How do you grip a protein surface where greasy side chains lie right beside charged and polar ones? The site on this bacterial VOC domain-containing protein is such a mixture, assembled from strands, a helix and loops. A binder has to cover the oily parts without stranding polar groups away from water. Everything said here about structures and binding comes from computational prediction, with nothing measured.

The target: MSQLKYGQIIQLGYIVADLDAGIDHWMNTMGIGPWTVFRNVTMEGIYQGQATTVKMDVAMGYQNDMQVELIQQTSDTPSPYRTADGKPLLGLHHIAWLTDNLDAVVTQAEADGCTTIFRAQNPGTRVAYLTLPDEAETRVEFIESPATAELIKSGIAASRDWDGTNPIHEIDFAA

The starting design, a 71-residue helical minibinder: SDDIEEIFEEIEKEIEKIFFEIAKTITREYKEEEGLSDLESLILFLKLFKIFYKIMREVQKILKELQEALQ

This is the structural model for those sequences.
Amino acid sequence: MSQLKYGQIIQLGYIVADLDAGIDHWMNTMGIGPWTVFRNVTMEGIYQGQATTVKMDVAMGYQNDMQVELIQQTSDTPSPYRTADGKPLLGLHHIAWLTDNLDAVVTQAEADGCTTIFRAQNPGTRVAYLTLPDEAETRVEFIESPATAELIKSGIAASRDWDGTNPIHEIDFAA
Amino acid sequence: SDDIEEIFEEIEKEIEKIFFEIAKTITREYKEEEGLSDLESLILFLKLFKIFYKIMREVQKILKELQEALQ
């Protein structure tokens, strides 16, 4: 098998209605922990050609090298996380890769038939969501963020040796 | 102009890289010296990450003010 085109898939992204309930579900039912929780995340972006500010709470947990990301959108603004009439797209929503060059990977993916539906950023992070050709419900995400790369490395390490204590660590960007 | 905006974006990216290398180095050195577990190291990194995120927001405000002054 030749070199992986975009590298390894590092994230399974889920939309949840209630982040705390989602964490409890993944932790107690599936045994994934510990969890890092980011409250009041803001992304400024362009969704389907329109500027939008999307606010969300996010949780990250790991099994081996795979991140499980849970997203609860808290703003009622347009985004790829909701239908046009504002209902959350609950469940498995996207898979993701890290990249050192977001523009280059987006250009490559578009050349191969993917459609960009959302580009967004906040300090230290730029992301793009695309749909596969002929599969508008299949979403892929590329993440350009040195901070996310270090968070993933640290989270994987913390998950390997986790003893079940101190299951949740929270950062509130509004505080 | 677009050239000035691009320069400021590049400055921002370089500052981000420096901050996260510092956070990585501090976390690694504290882990070795204090015997931190992997979970304790993650918590330390998250604390540093929040501080640098706050600093980056202020840097962005300052760079925007400088861009406006150069109009």

Each mutant is built on the best design so far, the incumbent, and compared with it. Replacements are always in the binder.

Does Phe49→Tyr with Tyr53→Thr outperform the starting design? In the binder's second helix, Phe49 packs against the target's Phe38, Ala147 and Phe173, while Tyr53 lies on Pro123 and Phe173. No, it is predicted to underperform. The mutant has no reliable pose, so its contacts are unknown. A hydroxyl pushed into an oily patch could be costly, as could the loss of a broad ring.

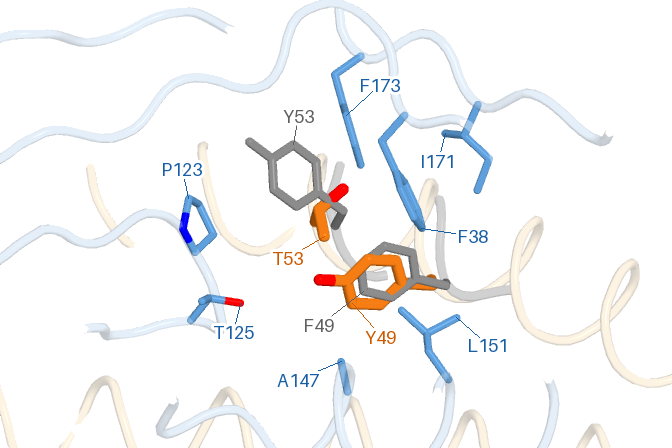
Phe49→Tyr and Tyr53→Thr near target Phe38, Pro123 and Phe173, with old side chains gray, new ones orange and target residues blue. Here and below, any dashes link polar atoms that lie close in one sampled model; the discussion ignores those that don't recur across predictions.

Do Phe45→Leu and Gln60→Arg push affinity up or down? Both are in the second helix, with Phe45 against target Glu150 and Leu151, and Gln60 against Pro123. Neither direction, the prediction suggests. Both new residues keep the same partners, and elsewhere the binder's Glu16 gains a salt bridge to target Arg126. Leucine apparently supplies enough greasy surface at position 45.

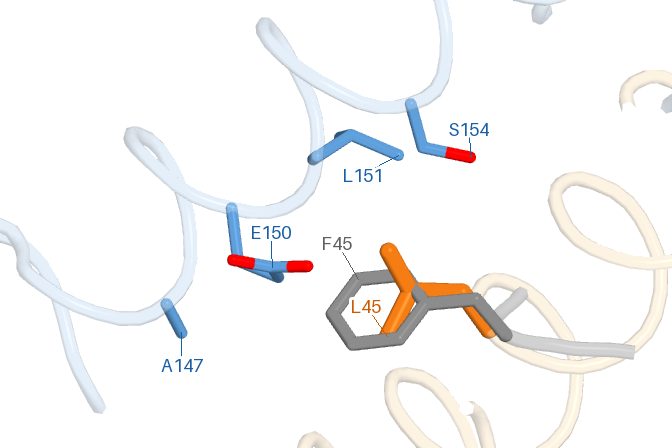
Phe45→Leu beside target Ala147, Glu150, Leu151 and Ser154.

Does pairing Tyr30→Lys with Lys31→Arg favour or disfavour binding? These first-helix residues have no lasting contact with the target. In the model, it does neither. The new side chains also stay clear of the interface, which probably explains the tie, though the binder's Glu16 trades a backbone hydrogen bond with target Gly124 for contact with Pro146.

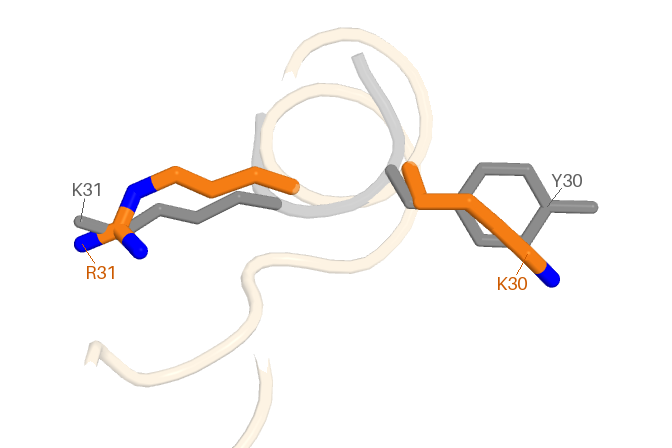
Tyr30→Lys and Lys31→Arg, with no target residue near enough to draw.

Is Glu21→Lys with Leu42→His an improvement? Glu21, in the first helix, makes no steady contact, while Leu42, in the second, rests on target Ser154 and Ala158. Yes, it is a predicted improvement, and it becomes the incumbent. His42 keeps that packing and adds hydrogen bonds to target Thr36 and Ser154. A ring with polar nitrogens suits a spot lined with hydroxyls, making histidine the likelier cause. Lys21 stays off the target, but its share cannot be separated.

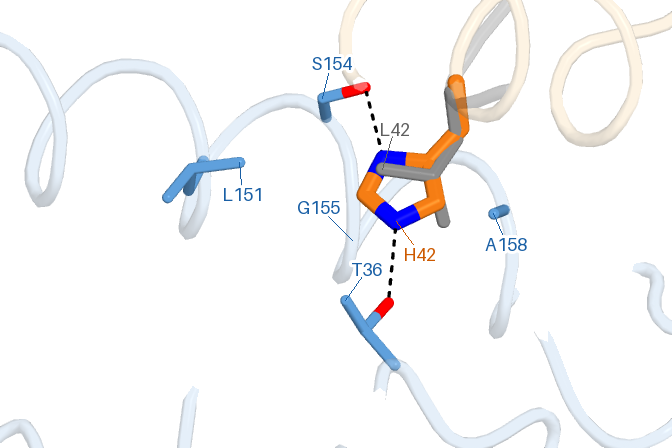
Leu42→His among target Thr36, Ser154, Gly155 and Ala158.

Can Phe49→Val with Lys50→Tyr beat the new incumbent? Phe49 sits against target Phe38, Ala147 and Phe173. Lys50 runs along Ile171 and hydrogen-bonds to the backbone of Asp172. No, the mutant is expected to bind less well. Val49 has no steady partner, presumably because it is too short. Tyr50 touches Ile171 and Phe173 but lacks the hydrogen bond, and the binder's Tyr53 slips off Pro123.

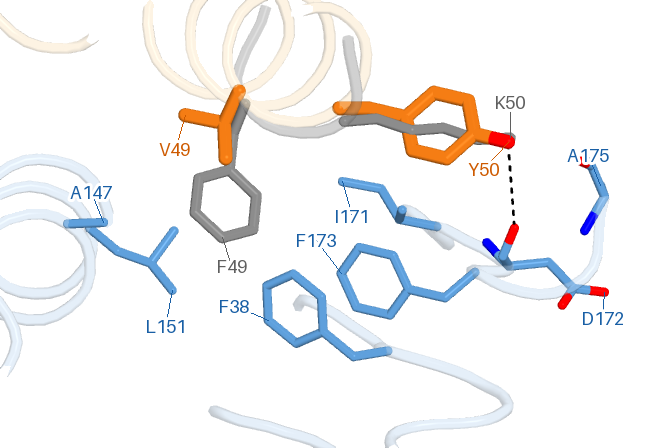
Phe49→Val and Lys50→Tyr near target Phe38, Ile171, Asp172 and Phe173.

Which way does affinity move when Lys50→Tyr comes with Tyr53→Leu? Here the residues replaced are the lysine holding target Ile171 and Asp172, and the tyrosine spanning Pro123 and Phe173. Down, by prediction. Tyr50 again misses the backbone bond, and Leu53 keeps only Phe173. The binder's Leu39, Leu46 and Phe49 lose some packing too. The missing bond is a shared suspect, although Tyr50 is never tested alone.

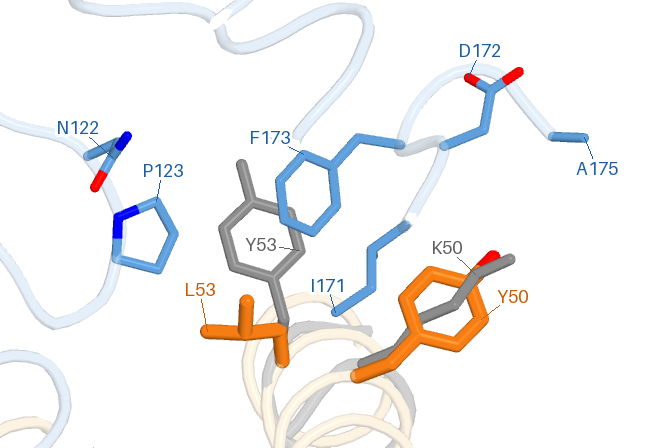
Lys50→Tyr and Tyr53→Leu near target Pro123, Ile171, Asp172 and Phe173.

Do Leu39→Lys and His42→Ser help or hinder binding? Early in the second helix, Leu39 leans on target Ala158, while His42 packs there too and bonds to Thr36 and Ser154. The computed answer is that they hinder it. Lys39 only grazes target Asn166. Ser42 keeps the bond to Ser154 but loses Thr36 and the packing. Despite some new contacts farther along the helix, this suggests that polarity at 42 is not enough without reach and bulk.

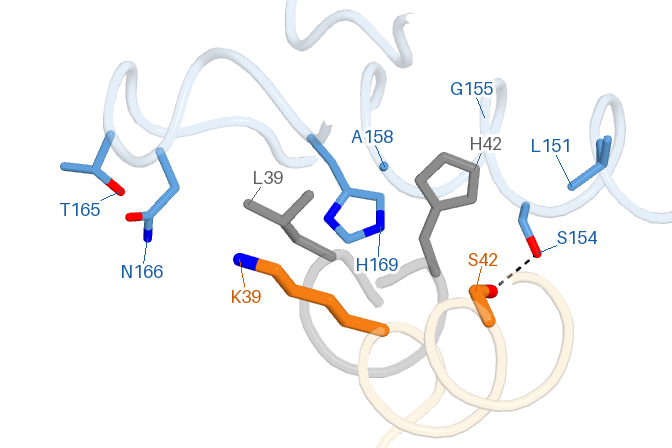
Leu39→Lys and His42→Ser near target Ser154, Ala158 and Asn166.

Would Lys24→Glu with Leu39→Ile be a step forward? Lys24 reaches from the first helix to target Glu150, and Leu39 touches Ala158. No, the two designs are predicted to be roughly equal. Ile39 finds target Pro34 and His169 instead, while Glu24 still meets Glu150 despite their like charges. Either water softens that repulsion or the other replacement offsets it.

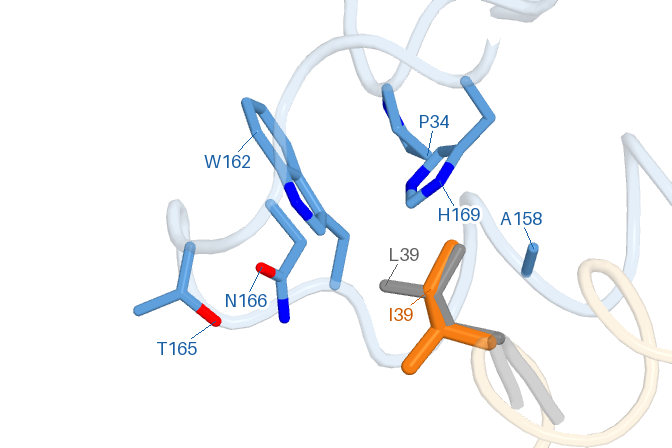
Leu39→Ile near target Pro34, Ala158 and His169.

Does Ile43→Thr with Leu46→Tyr outperform the incumbent? Both face the target's strands from the second helix, Ile43 on His169 and Leu46 on Thr36, Phe38 and Ile171. No, it is predicted to underperform badly. No trustworthy pose emerges. Tyrosine may be too large and polar for the space leucine fills, though the threonine could contribute as well.

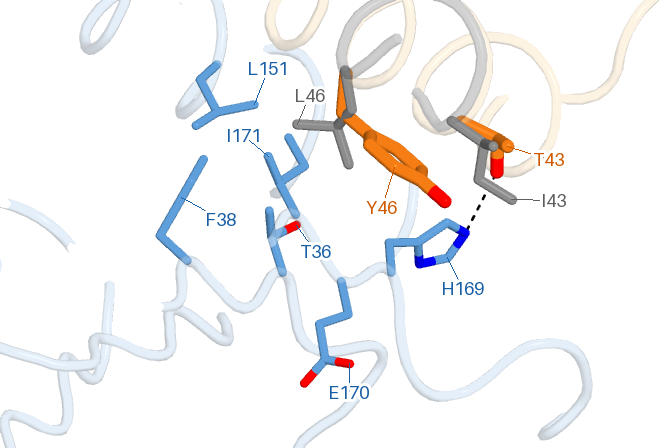
Ile43→Thr and Leu46→Tyr near target Thr36, Phe38, His169 and Ile171.

Do Phe20→Tyr and Ile43→Leu raise affinity or lower it? Phe20, in the first helix, touches target Pro146 in this comparison, and Ile43 touches His169. Modelled affinity stays about where it was. Tyr20 shifts to target Glu150 and hydrogen-bonds to it, while Leu43 keeps His169. The new bond may merely replace one that the glutamate would make with water.

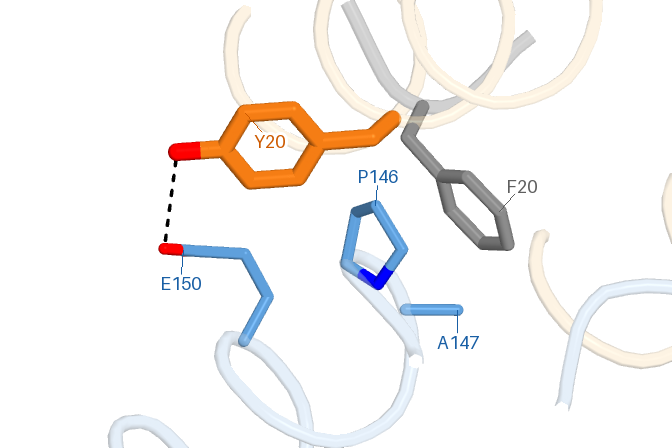
Phe20→Tyr beside target Pro146, Ala147 and Glu150.

Is binding favoured or disfavoured by Asp38→Asn with Lys54→Met? Both lie in the second helix, where Asp38 rests on target Ala157, near Asp161, and Lys54 just brushes Ala175. It is favoured in the prediction, and this mutant takes over as incumbent. Asn38 hydrogen-bonds to Asp161 and the backbone of Ala157, while Met54 has no steady contact. Turning a negative charge beside an aspartate into a hydrogen-bond donor makes chemical sense, but the credit belongs to the pair.

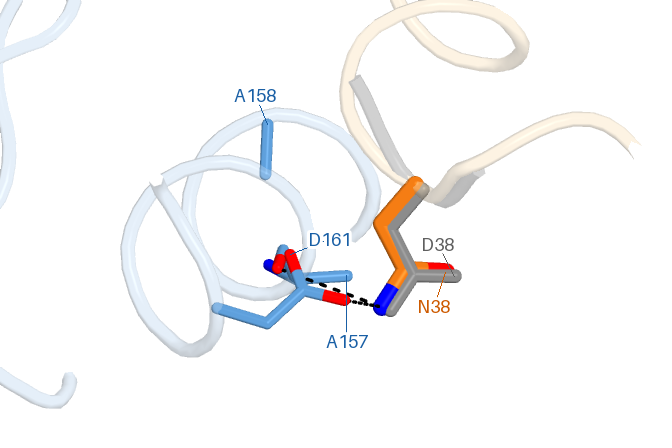
Asp38→Asn beside target Ala157, Ala158 and Asp161.

Is Phe49→Met with Tyr53→Gly an advance? Phe49 still covers target Phe38, Ala147 and Phe173, and Tyr53 now touches Asn122 as well as Pro123 and Phe173. No, it is predicted to be a large step backward. The model cannot place the binder with confidence. Both rings are gone, and glycine tends to weaken a helix, so packing and fold may suffer together.

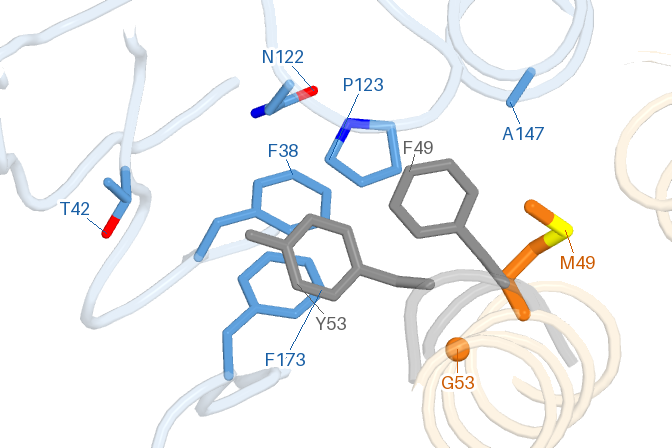
Phe49→Met and Tyr53→Gly near target Phe38, Asn122, Pro123 and Phe173.

Does Phe20→Asp with Asn38→Asp do better than the incumbent? Phe20 here packs against target Ala147, and Asn38 bonds to Ala157 and Asp161. No, they are predicted to perform alike. Asp20 touches target Pro146, and Asp38 keeps its packing on Ala157 but loses its hydrogen bonds. Either those bonds matter less than they seemed to, or the change at 20 compensates. The contacts cannot settle which.

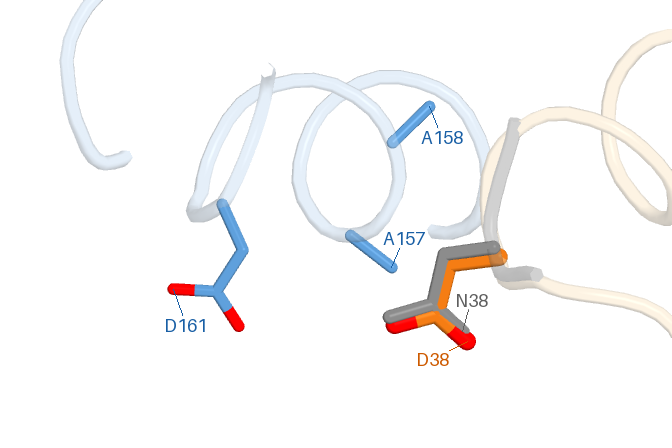
Asn38→Asp beside target Ala157, Ala158 and Asp161.

Does affinity rise or fall with Glu16→Lys and Ile43→Glu? Glu16, in the first helix, lies against target Gly124 and Pro146, while Ile43 lies against His169. Predicted affinity falls sharply. There is no dependable pose to inspect. Lys16 would put positive charge near target Arg126, which Glu16 pairs with in some models, but a poorly fitting Glu43 could also be responsible.

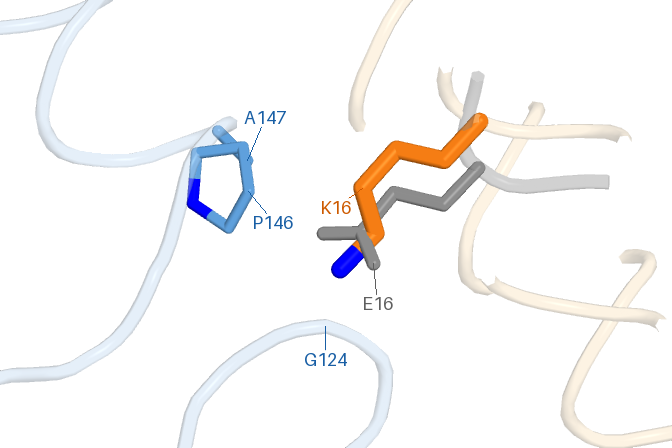
Glu16→Lys near target Gly124, Pro146 and Ala147, with the mutant laid onto the earlier design's pose.

Do Phe20→Ala and Ile43→Asp work for or against binding? The residues replaced are again the ring on target Ala147 and the isoleucine on His169. They are predicted to favour it strongly, giving a new incumbent. Asp43 keeps the contact with His169 and adds a hydrogen bond, while Ala20 settles against Pro146. The binder's Lys13 gains packing on target Arg126, though Lys24 loses a salt bridge to Glu150.

Aspartate, shorter than glutamate, may put its carboxylate at just the right distance from the histidine. Alanine suits a helix and may let the binder sit more comfortably. Neither replacement is tested alone.

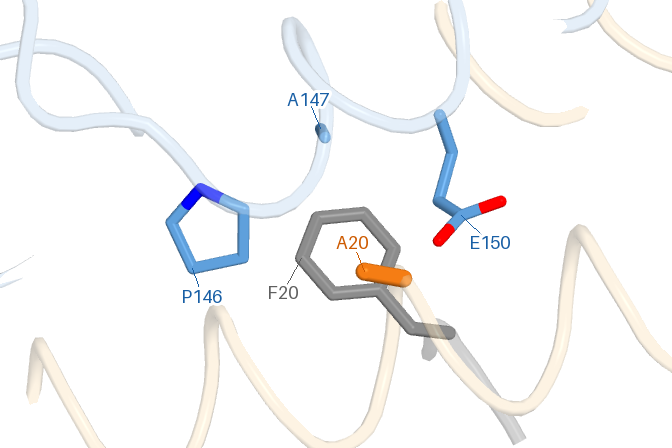
Phe20→Ala beside target Pro146, Ala147 and Glu150.

That mutant is the best overall, with a confidently modelled interface and far better predicted binding than the start. It carries Phe20→Ala, Glu21→Lys, Asp38→Asn, Leu42→His, Ile43→Asp and Lys54→Met.

The final design: SDDIEEIFEEIEKEIEKIFAKIAKTITREYKEEEGLSNLESHDLFLKLFKIFYMIMREVQKILKELQEALQ

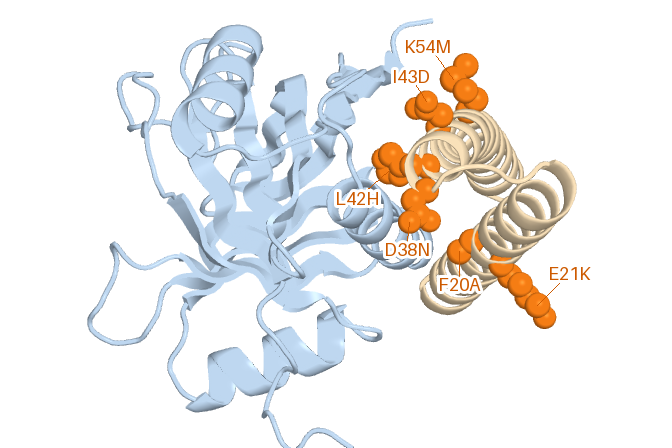
The whole final complex, with the target pale blue, the binder pale orange and side chains that differ from the start as orange spheres.

So what does this target want? The predictions favour a greasy core on the binder's second helix, with Leu46 and Phe49 against target Phe38 and its neighbours, and Tyr53 spanning Pro123 and Phe173. Beside them, Lys50 supplies both a long chain for Ile171 and a donor for the Asp172 backbone. Every mutant that alters one of these positions fares worse, though always with two replacements at once.

Around that core, the predictions favour polar side chains matched to their partners: histidine at 42 for target Thr36 and Ser154, aspartate at 43 for His169 and, less certainly, asparagine at 38 for Ala157 and Asp161. On the first helix, the best model pairs Lys13 with target Glu144 and Glu16 with Arg126. Position 20 needs no ring, 39 accepts leucine or isoleucine, and 45 accepts phenylalanine or leucine.

The changes to avoid, on this computed evidence, are shrinking the rings at 49 and 53, putting tyrosine at 46, 49 or 50, and combining Lys39 with Ser42 or Lys16 with Glu43.